Q: The target is a TFIIS N-terminal domain-containing protein from Euteleostomi: MEDEVIPIAKKMDKMVQKKNAAGALDLLKELKNIPMTLELLQSTRIGTSVNAIRKQSTDEEVTSLAKSLIKSWNKLLGGPSTDKD

The starting antibody Fv is: VH: QVQLLESGGKLVKPGGSLRLSCAASGFTFSSYDMIWIRQAPGKGLEWISYINSSGDSTIYADSLMGRFTISRDNAKNSLYLQMNSLRTEDTAVYYCARLYLLLDDGGGLTQSIDHWGQGTLVTVSS VL: DIVMTQSPLSLPVTPGEPASISCRSSQSLVDSDGVYLLEWYLQKPGQSPQLLIYLASKRASGVPDRFSGSGSGTDFTLKISRVEAEDAGVYYCMQALQDSRTFGGGTKVEIK

Folding the sequences together gives this model.
């Protein structure tokens, strides 16, 4: 699974470098179909890449999907659960 | 439970070399980025170097570039720091540490140092 | 390289009283999302450091709710609402905005 995620992360980083984050929709859809795990999030840095796409893009469909992925991955990480009280 | 255990610290003379090891257990070592941090006696914490989970990307503190080399062996669950051309100012306790990706629902993201080893003392003295 | 300055250097505290530690950075720690990449670590006597706070205000897992972080820009504060004996040690702030992370000089919290 790392061999599927790492290339996507690299492509997204390149799109951000070229100021073309709005073109990332197909890559985000591809990520949505990958069964993400805690270990994949830690090893691939995909969360960083998707967040950079979300921050740069002006395309609403791109930013909405990127935000949805980040939110679902935050639940998987189980980190700051204290926000719920 | 996550455990990190440094070894190899000892007394060396200026100009000498030393290799530190860090044994990892209780987690999937190959999934985590790792760092070295040092603490000179009576002083604060200083970040030294970084290596990503696969070992193909490394970063060093500017002041140490060229003298230290971080590496890892994921099959042995081990992290290493090769130190060359040692100076007296390199005297410190050396910690290996794990980076953990943390997200926030508002879009915040960081890698924090969630686990530290016990440290190993390197003394550089004539 | 971002310089991190902590105050006070030493903070004696009576158990049950509040404590406040200041950390100032030489430049803003805001990232492009408007969040601040500032962390707090505690090194208890004879122990390795441990993470307390990340993203300026978020408590790490297992950290008691008596610890709180706040601040923005270049000025950050760690507060302990009621200090307990186990809170003794040296507190460090750290910036995570740059790959070359830098720590503050430390604040030694002493009980009594």
């Amino acid at each position: 699974m790392e061999d599927e995620v790492i290339p996507i992360a690299k492509k997204m980083d390149k799109m951000v470098q070229k100021k073309n984050a709005a073109g990332a929709l197909d890559l985000l859809k591809e990520l949505k179909n990958i069964p993400m795990t805690l270990e994949l999030l830690q090893s691939t840095r995909i969360g960083t890449s998707v967040n950079a796409i979300r921050k740069q893009s002006t395309d609403e469909e791109v930013t909405s999907l990127a935000k949805s992925l980040i939110k679902s991955w935050n639940k998987l990480l189980g980190g700051p659960s204290t926000d719920k009280d | 439970q996550v455990q990190l255990l440094e070894s190899g610290g000892k007394l060396v003379k200026p100009g000498g070399s030393l290799r530190l090891s860090c044994a990892a257990s209780g987690f999937t070592f190959s999934s985590y980025d790792m760092i070295w941090i040092r603490q000179a006696p009576g002083k604060g914490l200083e970040w030294i170097s970084y290596i990503n989970s696969s070992g193909d990307s490394t970063i060093y503190a500017d002041s140490l570039m060229g003298r230290f080399t971080i590496s890892r062996d994921n099959a042995k669950n081990s992290l290493y720091l090769q130190m060359n051309s040692l100076r007296t100012e390199d005297t410190a306790v050396y910690y290996c540490a794990r980076l953990y990706l943390l997200l926030d629902d508002g879009g915040g993201l960081t890698q924090s140092i969630d686990h530290w080893g016990q440290g190993t003392l390197v003394t550089v003295s004539s | 390289d971002i310089v991190m300055t902590q105050s006070p250097l030493s903070l004696p505290v009576t158990p049950g009283e509040p404590a406040s530690i200041s950390c100032r950075s030489s430049q803003s720690l805001v990232d492009s999302d408007g969040v601040y990449l500032l962390e707090w670590y505690l090194q208890k006597p004879g122990q390795s450091p441990q993470l307390l706070i990340y993203l300026a205000s978020k408590r790490a897992s297992g950290v008691p709710d008596r610890f709180s972080g706040s601040g923005s820009g270049t000025d950050f504060t760690l507060k302990i609402s009621r200090v307990e004996a186990e809170d003794a040690g040296v507190y460090y702030c750290m910036q995570a905005l740059q790959d070359s992370r830098t720590f503050g000089g430390g604040t030694k919290v002493e009980i009594k």

A: All structures and binding changes here are computed, not measured, and reflect how a structure prediction model scores each variant's interface.

Q: With each chain numbered sequentially, H: and L: marking the heavy and light chains, and target residues unprefixed, what does L:D33T/L:Y54F do in round one?

A: It ranks about level with the start, which remains the running best. In CDR-L1, threonine still touches K55 but gives up the aspartate's salt bridge to it and hydrogen bond to N51. In the framework, L:Y54 rests against P80, whereas phenylalanine finds no steady partner. The pose shifts and the H:G106 backbone gains a hydrogen bond to R54, perhaps offsetting those losses.

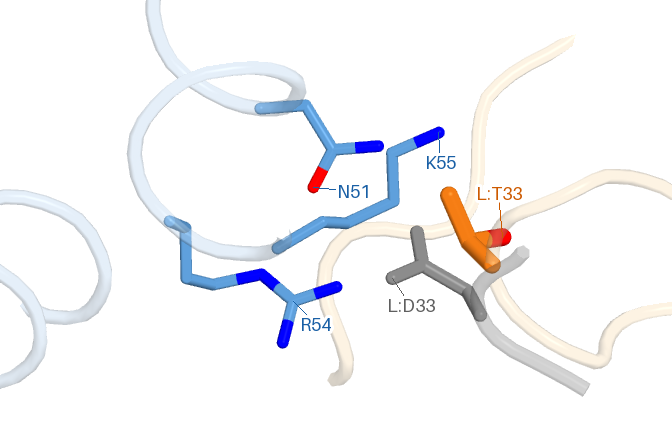
L:D33T is shown near N51, R54 and K55, with the old side chain gray, the new one orange and target residues blue. Throughout, dashed lines are the polar contacts of just the one model drawn; a bond that most other predictions lack is treated as absent in the text.

Q: How does H:Q111Y/L:S32D fare in round two?

A: It is predicted to strengthen binding and becomes the running best. In CDR-H3, the glutamine's hydrogen bond to R45 gives way to one from the larger tyrosine to T48, and H:L103 picks up contact with I70. In CDR-L1, aspartate only grazes K55, as serine does, though its negative charge may suit that lysine. Neither edit can take sole credit.

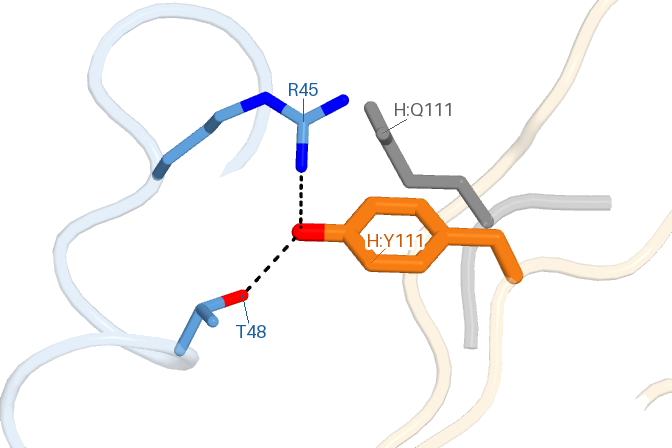
H:Q111Y is shown with target residues R45 and T48.

Q: What about H:Y100G/H:L103F in round three?

A: The pair ranks far lower and is dropped. Both sites lie in CDR-H3. H:Y100 lies against L38, Q42 and L77 and hydrogen-bonds to the L77 backbone, while H:L103 nestles among I70, W73, N74 and L77. The variant has no reliable pose, but stripping away the tyrosine's broad ring is a plausible cause.

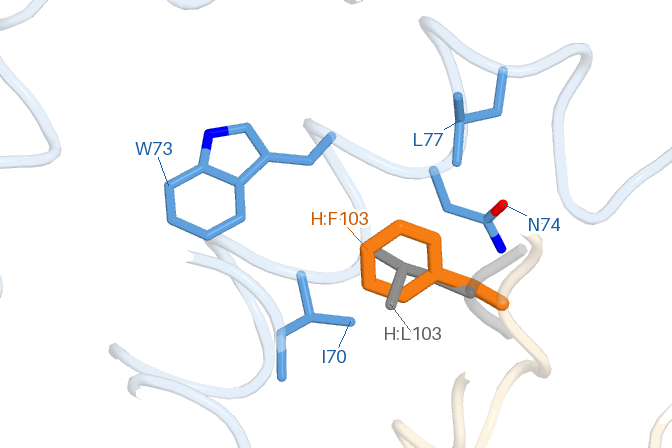
H:L103F appears beside the target's I70, W73, N74 and L77.

Q: Round four is H:L101G. What happens?

A: It is predicted to weaken binding sharply, so leucine stays. This CDR-H3 residue hydrogen-bonds to Q42 through its backbone. Glycine could in principle do the same, yet the variant cannot be placed with confidence. The side chain may help hold the loop in shape, with glycine leaving it too flexible.

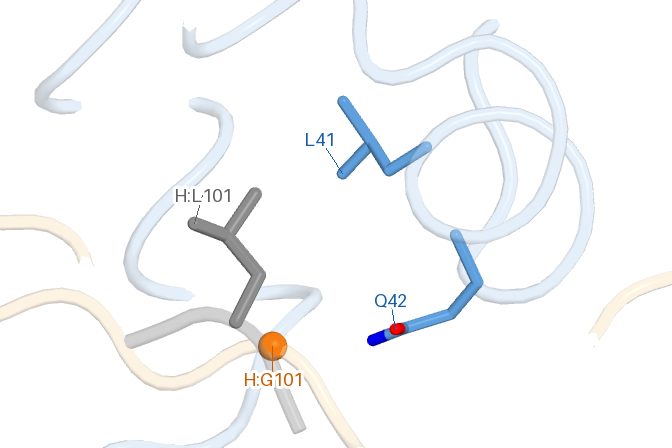
H:L101G is drawn with L41 and Q42 of the target.

Q: And round five, H:Y32R/H:L103F?

A: This variant is superior by the score and takes over as the running best. In CDR-H1, arginine keeps the tyrosine's contact with Q42 but loses E39, which gains a hydrogen bond from H:T28. H:F103 retains the leucine's packing partners and adds G47, though its backbone bond to N74 disappears. Elsewhere, H:S53 and H:Y100 gain hydrogen bonds to the target backbone, while H:Y100 lets go of L38 and Q42.

The phenylalanine ring may fill its largely hydrophobic site better, although the edits are not separated. Its presence here also points to H:Y100G as the likelier problem in round three.

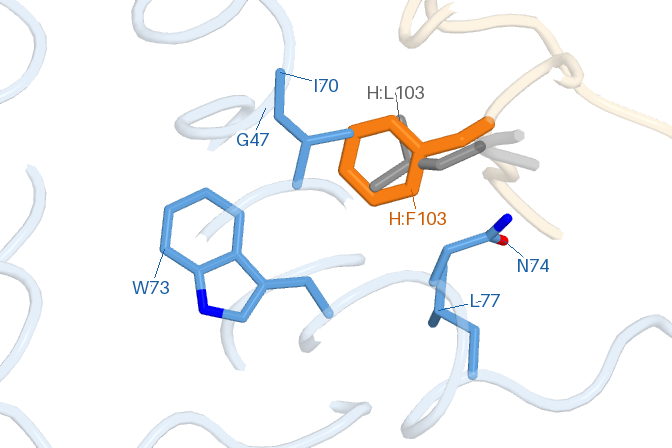
H:L103F is shown among the target's G47, I70, W73, N74 and L77.

Q: What comes of H:R32N/L:A60W in round six?

A: Predicted binding diminishes greatly, and neither edit is kept. H:R32 leans on Q42, and L:A60 in CDR-L2 skims P80, S81 and T82. Asparagine may be too short or tryptophan too bulky, but there is no dependable pose to tell which.

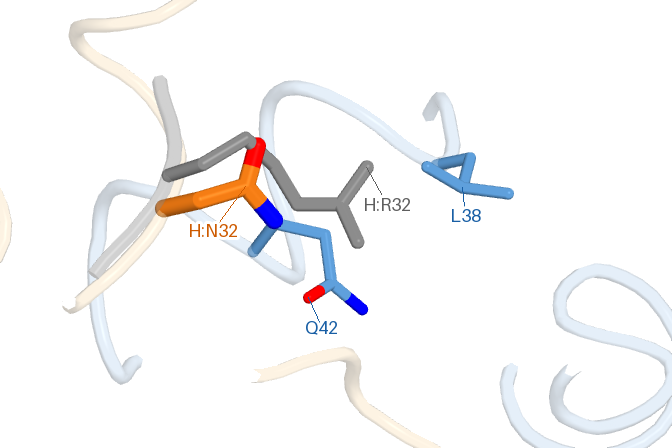
H:R32N is overlaid on the earlier design's pose, near target residues L38 and Q42.

Q: Where does round seven, H:S31N/H:L109F, rank?

A: Much lower than the running best, which stands. H:S31 in CDR-H1 brushes E39, Q42 and S43, while H:L109 in CDR-H3 fits against a helix at G47 and T48. Both replacements are larger, so crowding is possible, though the variant's placement is uncertain.

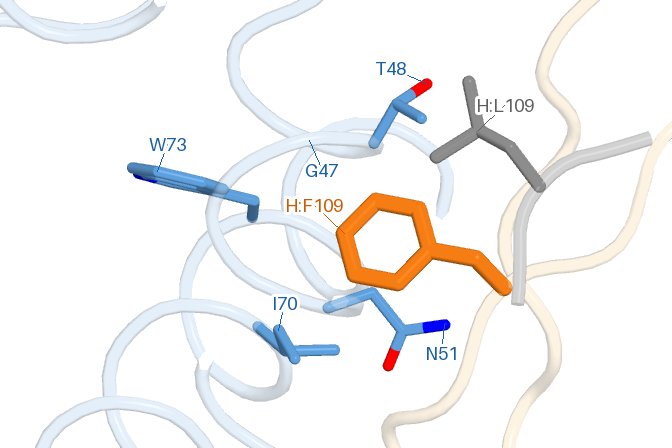
H:L109F appears with the target's G47, T48, N51, I70 and W73.

Q: Round eight brings H:G108S/L:S61P. What is the result?

A: It is far inferior by the score and is set aside. H:G108 in CDR-H3 hardly meets N51, but L:S61 in CDR-L2 forms backbone-to-backbone hydrogen bonds with P80 and T82 and touches S81. No trustworthy pose emerges. Proline lacks an amide hydrogen and could break that pairing, while replacing glycine could strain CDR-H3.

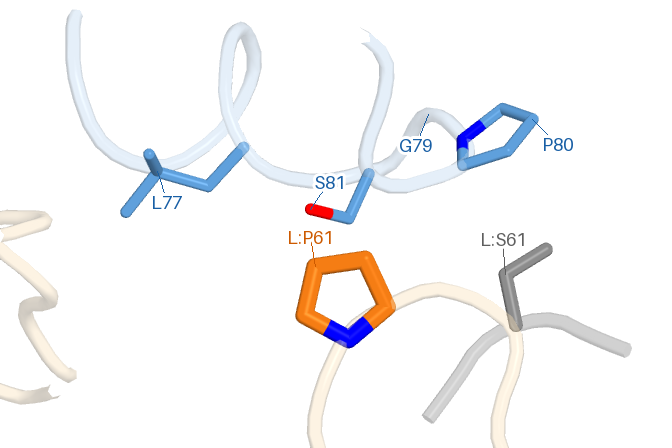
L:S61P is drawn near target residues L77, G79, P80 and S81.

Q: How about H:Y100H/H:F103I in round nine?

A: These edits are predicted to diminish binding severely and are discarded. H:Y100 covers L77, G79 and P80 and hydrogen-bonds to the backbones of L77 and G79, while H:F103 occupies the site around I70 and W73. Smaller side chains may fall short at both places, though the new contacts cannot be assigned reliably.

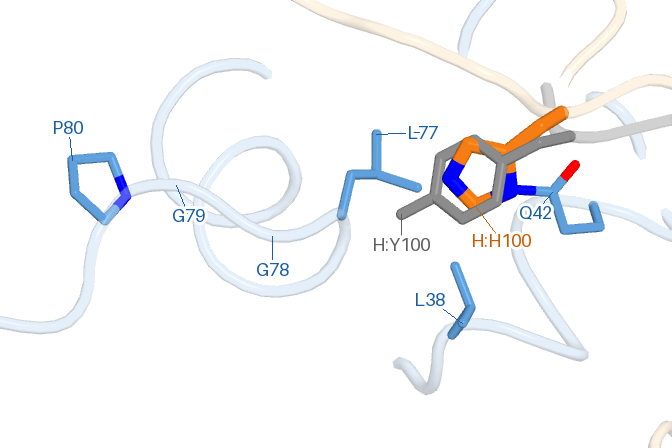
H:Y100H is shown with the target's L38, Q42 and L77 through P80.

Q: What does H:S31D/H:R32Y do in round ten?

A: It ranks far lower, leaving the running best unchanged. The serine's light contacts and the arginine's packing against Q42 give way to an uncertain pose. Tyrosine is tolerated here in earlier designs, so suspicion falls on aspartate near the like-charged E39, but losing arginine may also matter.

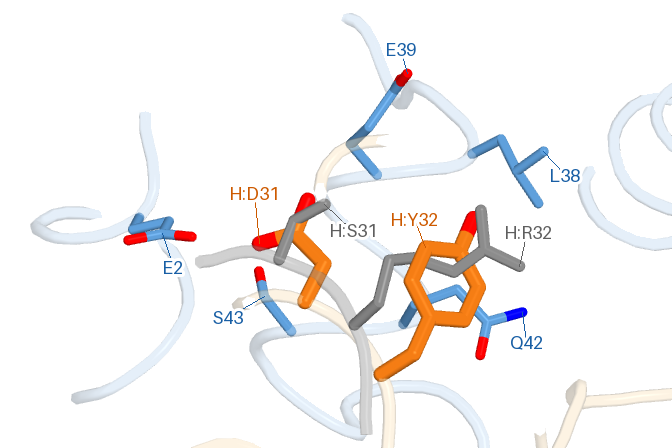
H:S31D/H:R32Y appears beside target residues E2, L38, E39, Q42 and S43.

Q: And H:G107R in round eleven?

A: Binding is predicted to weaken greatly, so glycine remains. Its backbone hydrogen bond from CDR-H3 to N51 dwindles to a glancing contact. H:F103 gains L41 but loses I70 and W73, and H:L101 stops packing against Q42. Although H:Y111 gains a hydrogen bond to R45, the large arginine seems to unseat the loop.

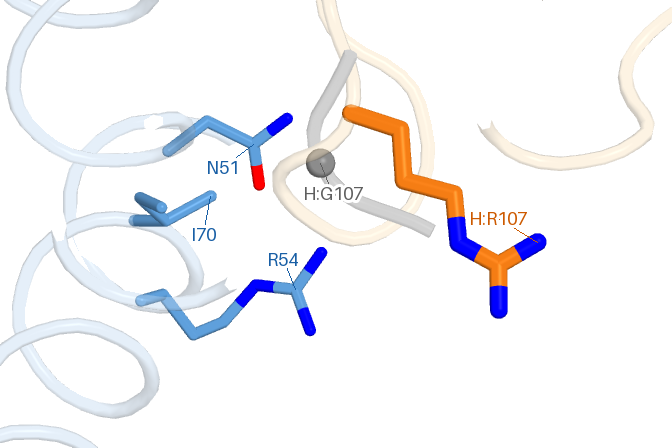
H:G107R is drawn with the target's N51, R54 and I70.

Q: How does round twelve, H:L109W/L:S61L, turn out?

A: By the score it is markedly inferior, and it is not carried forward. The original residues sit close to the target's main chain, H:L109 at G47 and T48, and L:S61 along P80 to T82. Without a credible pose the cause is open, but either spot may lack room for more bulk.

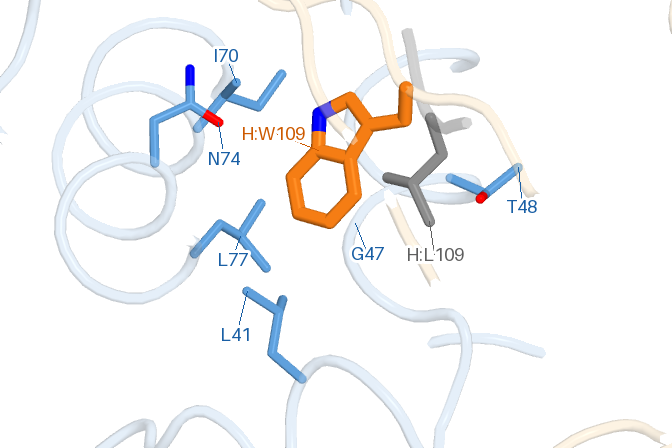
H:L109W is shown near target residues L41, G47, T48, I70, N74 and L77.

Q: Round thirteen is H:S31I. What follows?

A: The variant ranks much lower, and serine is retained. Serine's faint contacts with E39, Q42 and S43 do not explain so large a drop, and the new pose is unresolved. Since the asparagine and aspartate variants also fare poorly, albeit with partner edits, this position may need a small residue.

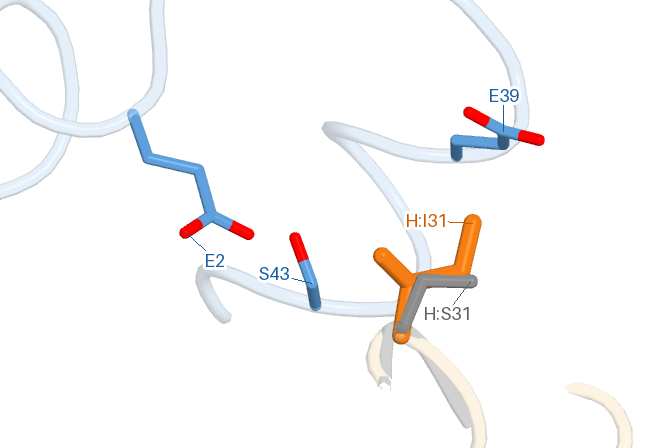
H:S31I is overlaid on the earlier design's pose, beside the target's E2, E39 and S43.

Q: What about H:F103I alone, in round fourteen?

A: It is predicted to diminish binding steeply, so phenylalanine stays. The ring's packing against G47, I70, W73, N74 and L77 is replaced by just a backbone hydrogen bond to N74. H:L109 also loses G47, while H:Y111 gains a bond to R45. Hydrophobicity alone appears insufficient: isoleucine, branched near the backbone, may fit poorly where both leucine and phenylalanine can pack.

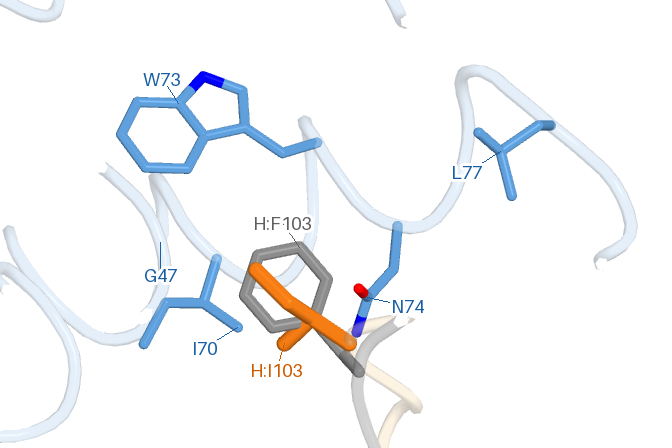
H:F103I appears among target residues G47, I70, W73, N74 and L77.

Q: What does H:L102F do in round fifteen?

A: It is predicted to boost binding and becomes the running best. This CDR-H3 leucine scarcely reaches L77 and P80, whereas phenylalanine settles against P80, plausibly because aromatic faces pair well with proline rings. H:S112 also meets P80, and H:Y100 regains L38 and Q42. The costs are the H:Y100 hydrogen bond to G79 and a salt bridge between L:D33 and R54.

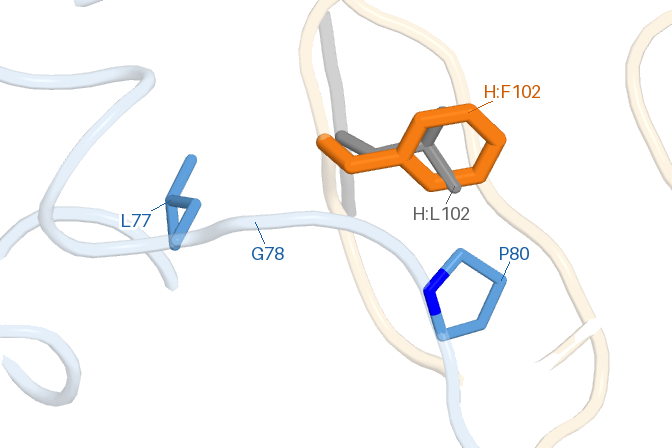
H:L102F is shown with the target's L77, G78 and P80.

Q: Which design is best overall?

A: The one carrying H:Y32R/H:L102F/H:L103F/H:Q111Y/L:S32D, which ranks far higher than the start and has a confidently predicted interface. Its sequence is: VH: QVQLLESGGKLVKPGGSLRLSCAASGFTFSSRDMIWIRQAPGKGLEWISYINSSGDSTIYADSLMGRFTISRDNAKNSLYLQMNSLRTEDTAVYYCARLYLFFDDGGGLTYSIDHWGQGTLVTVSS VL: DIVMTQSPLSLPVTPGEPASISCRSSQSLVDDDGVYLLEWYLQKPGQSPQLLIYLASKRASGVPDRFSGSGSGTDFTLKISRVEAEDAGVYYCMQALQDSRTFGGGTKVEIK

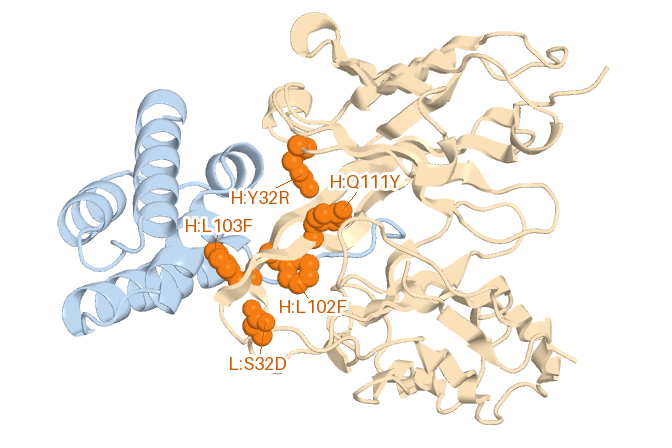
The whole final complex has the target in pale blue, the binder in pale orange and side chains that differ from the start as orange spheres.

Q: What does this target want from a binder?

A: The predictions favor an aromatic CDR-H3 core: H:Y100 spanning L38, Q42 and L77, H:F102 against P80, and H:F103 in the site around I70 and W73. Single edits support both phenylalanines, along with leucine at H:L101 and glycine at H:G107, whose backbones bond to Q42 and N51 respectively.

Around that core, the favored design has complementary polar groups: H:T28 at E39, H:D33 at R45, and L:D32 and L:D33 at K55. The L:S61 backbone pairs with the target loop at P80 and T82.

The predictions disfavor shrinking the core side chains or adding bulk at H:S31 and H:G107. Enlarging H:L109 or replacing L:S61 with proline or leucine also looks risky, though that evidence comes only from paired edits.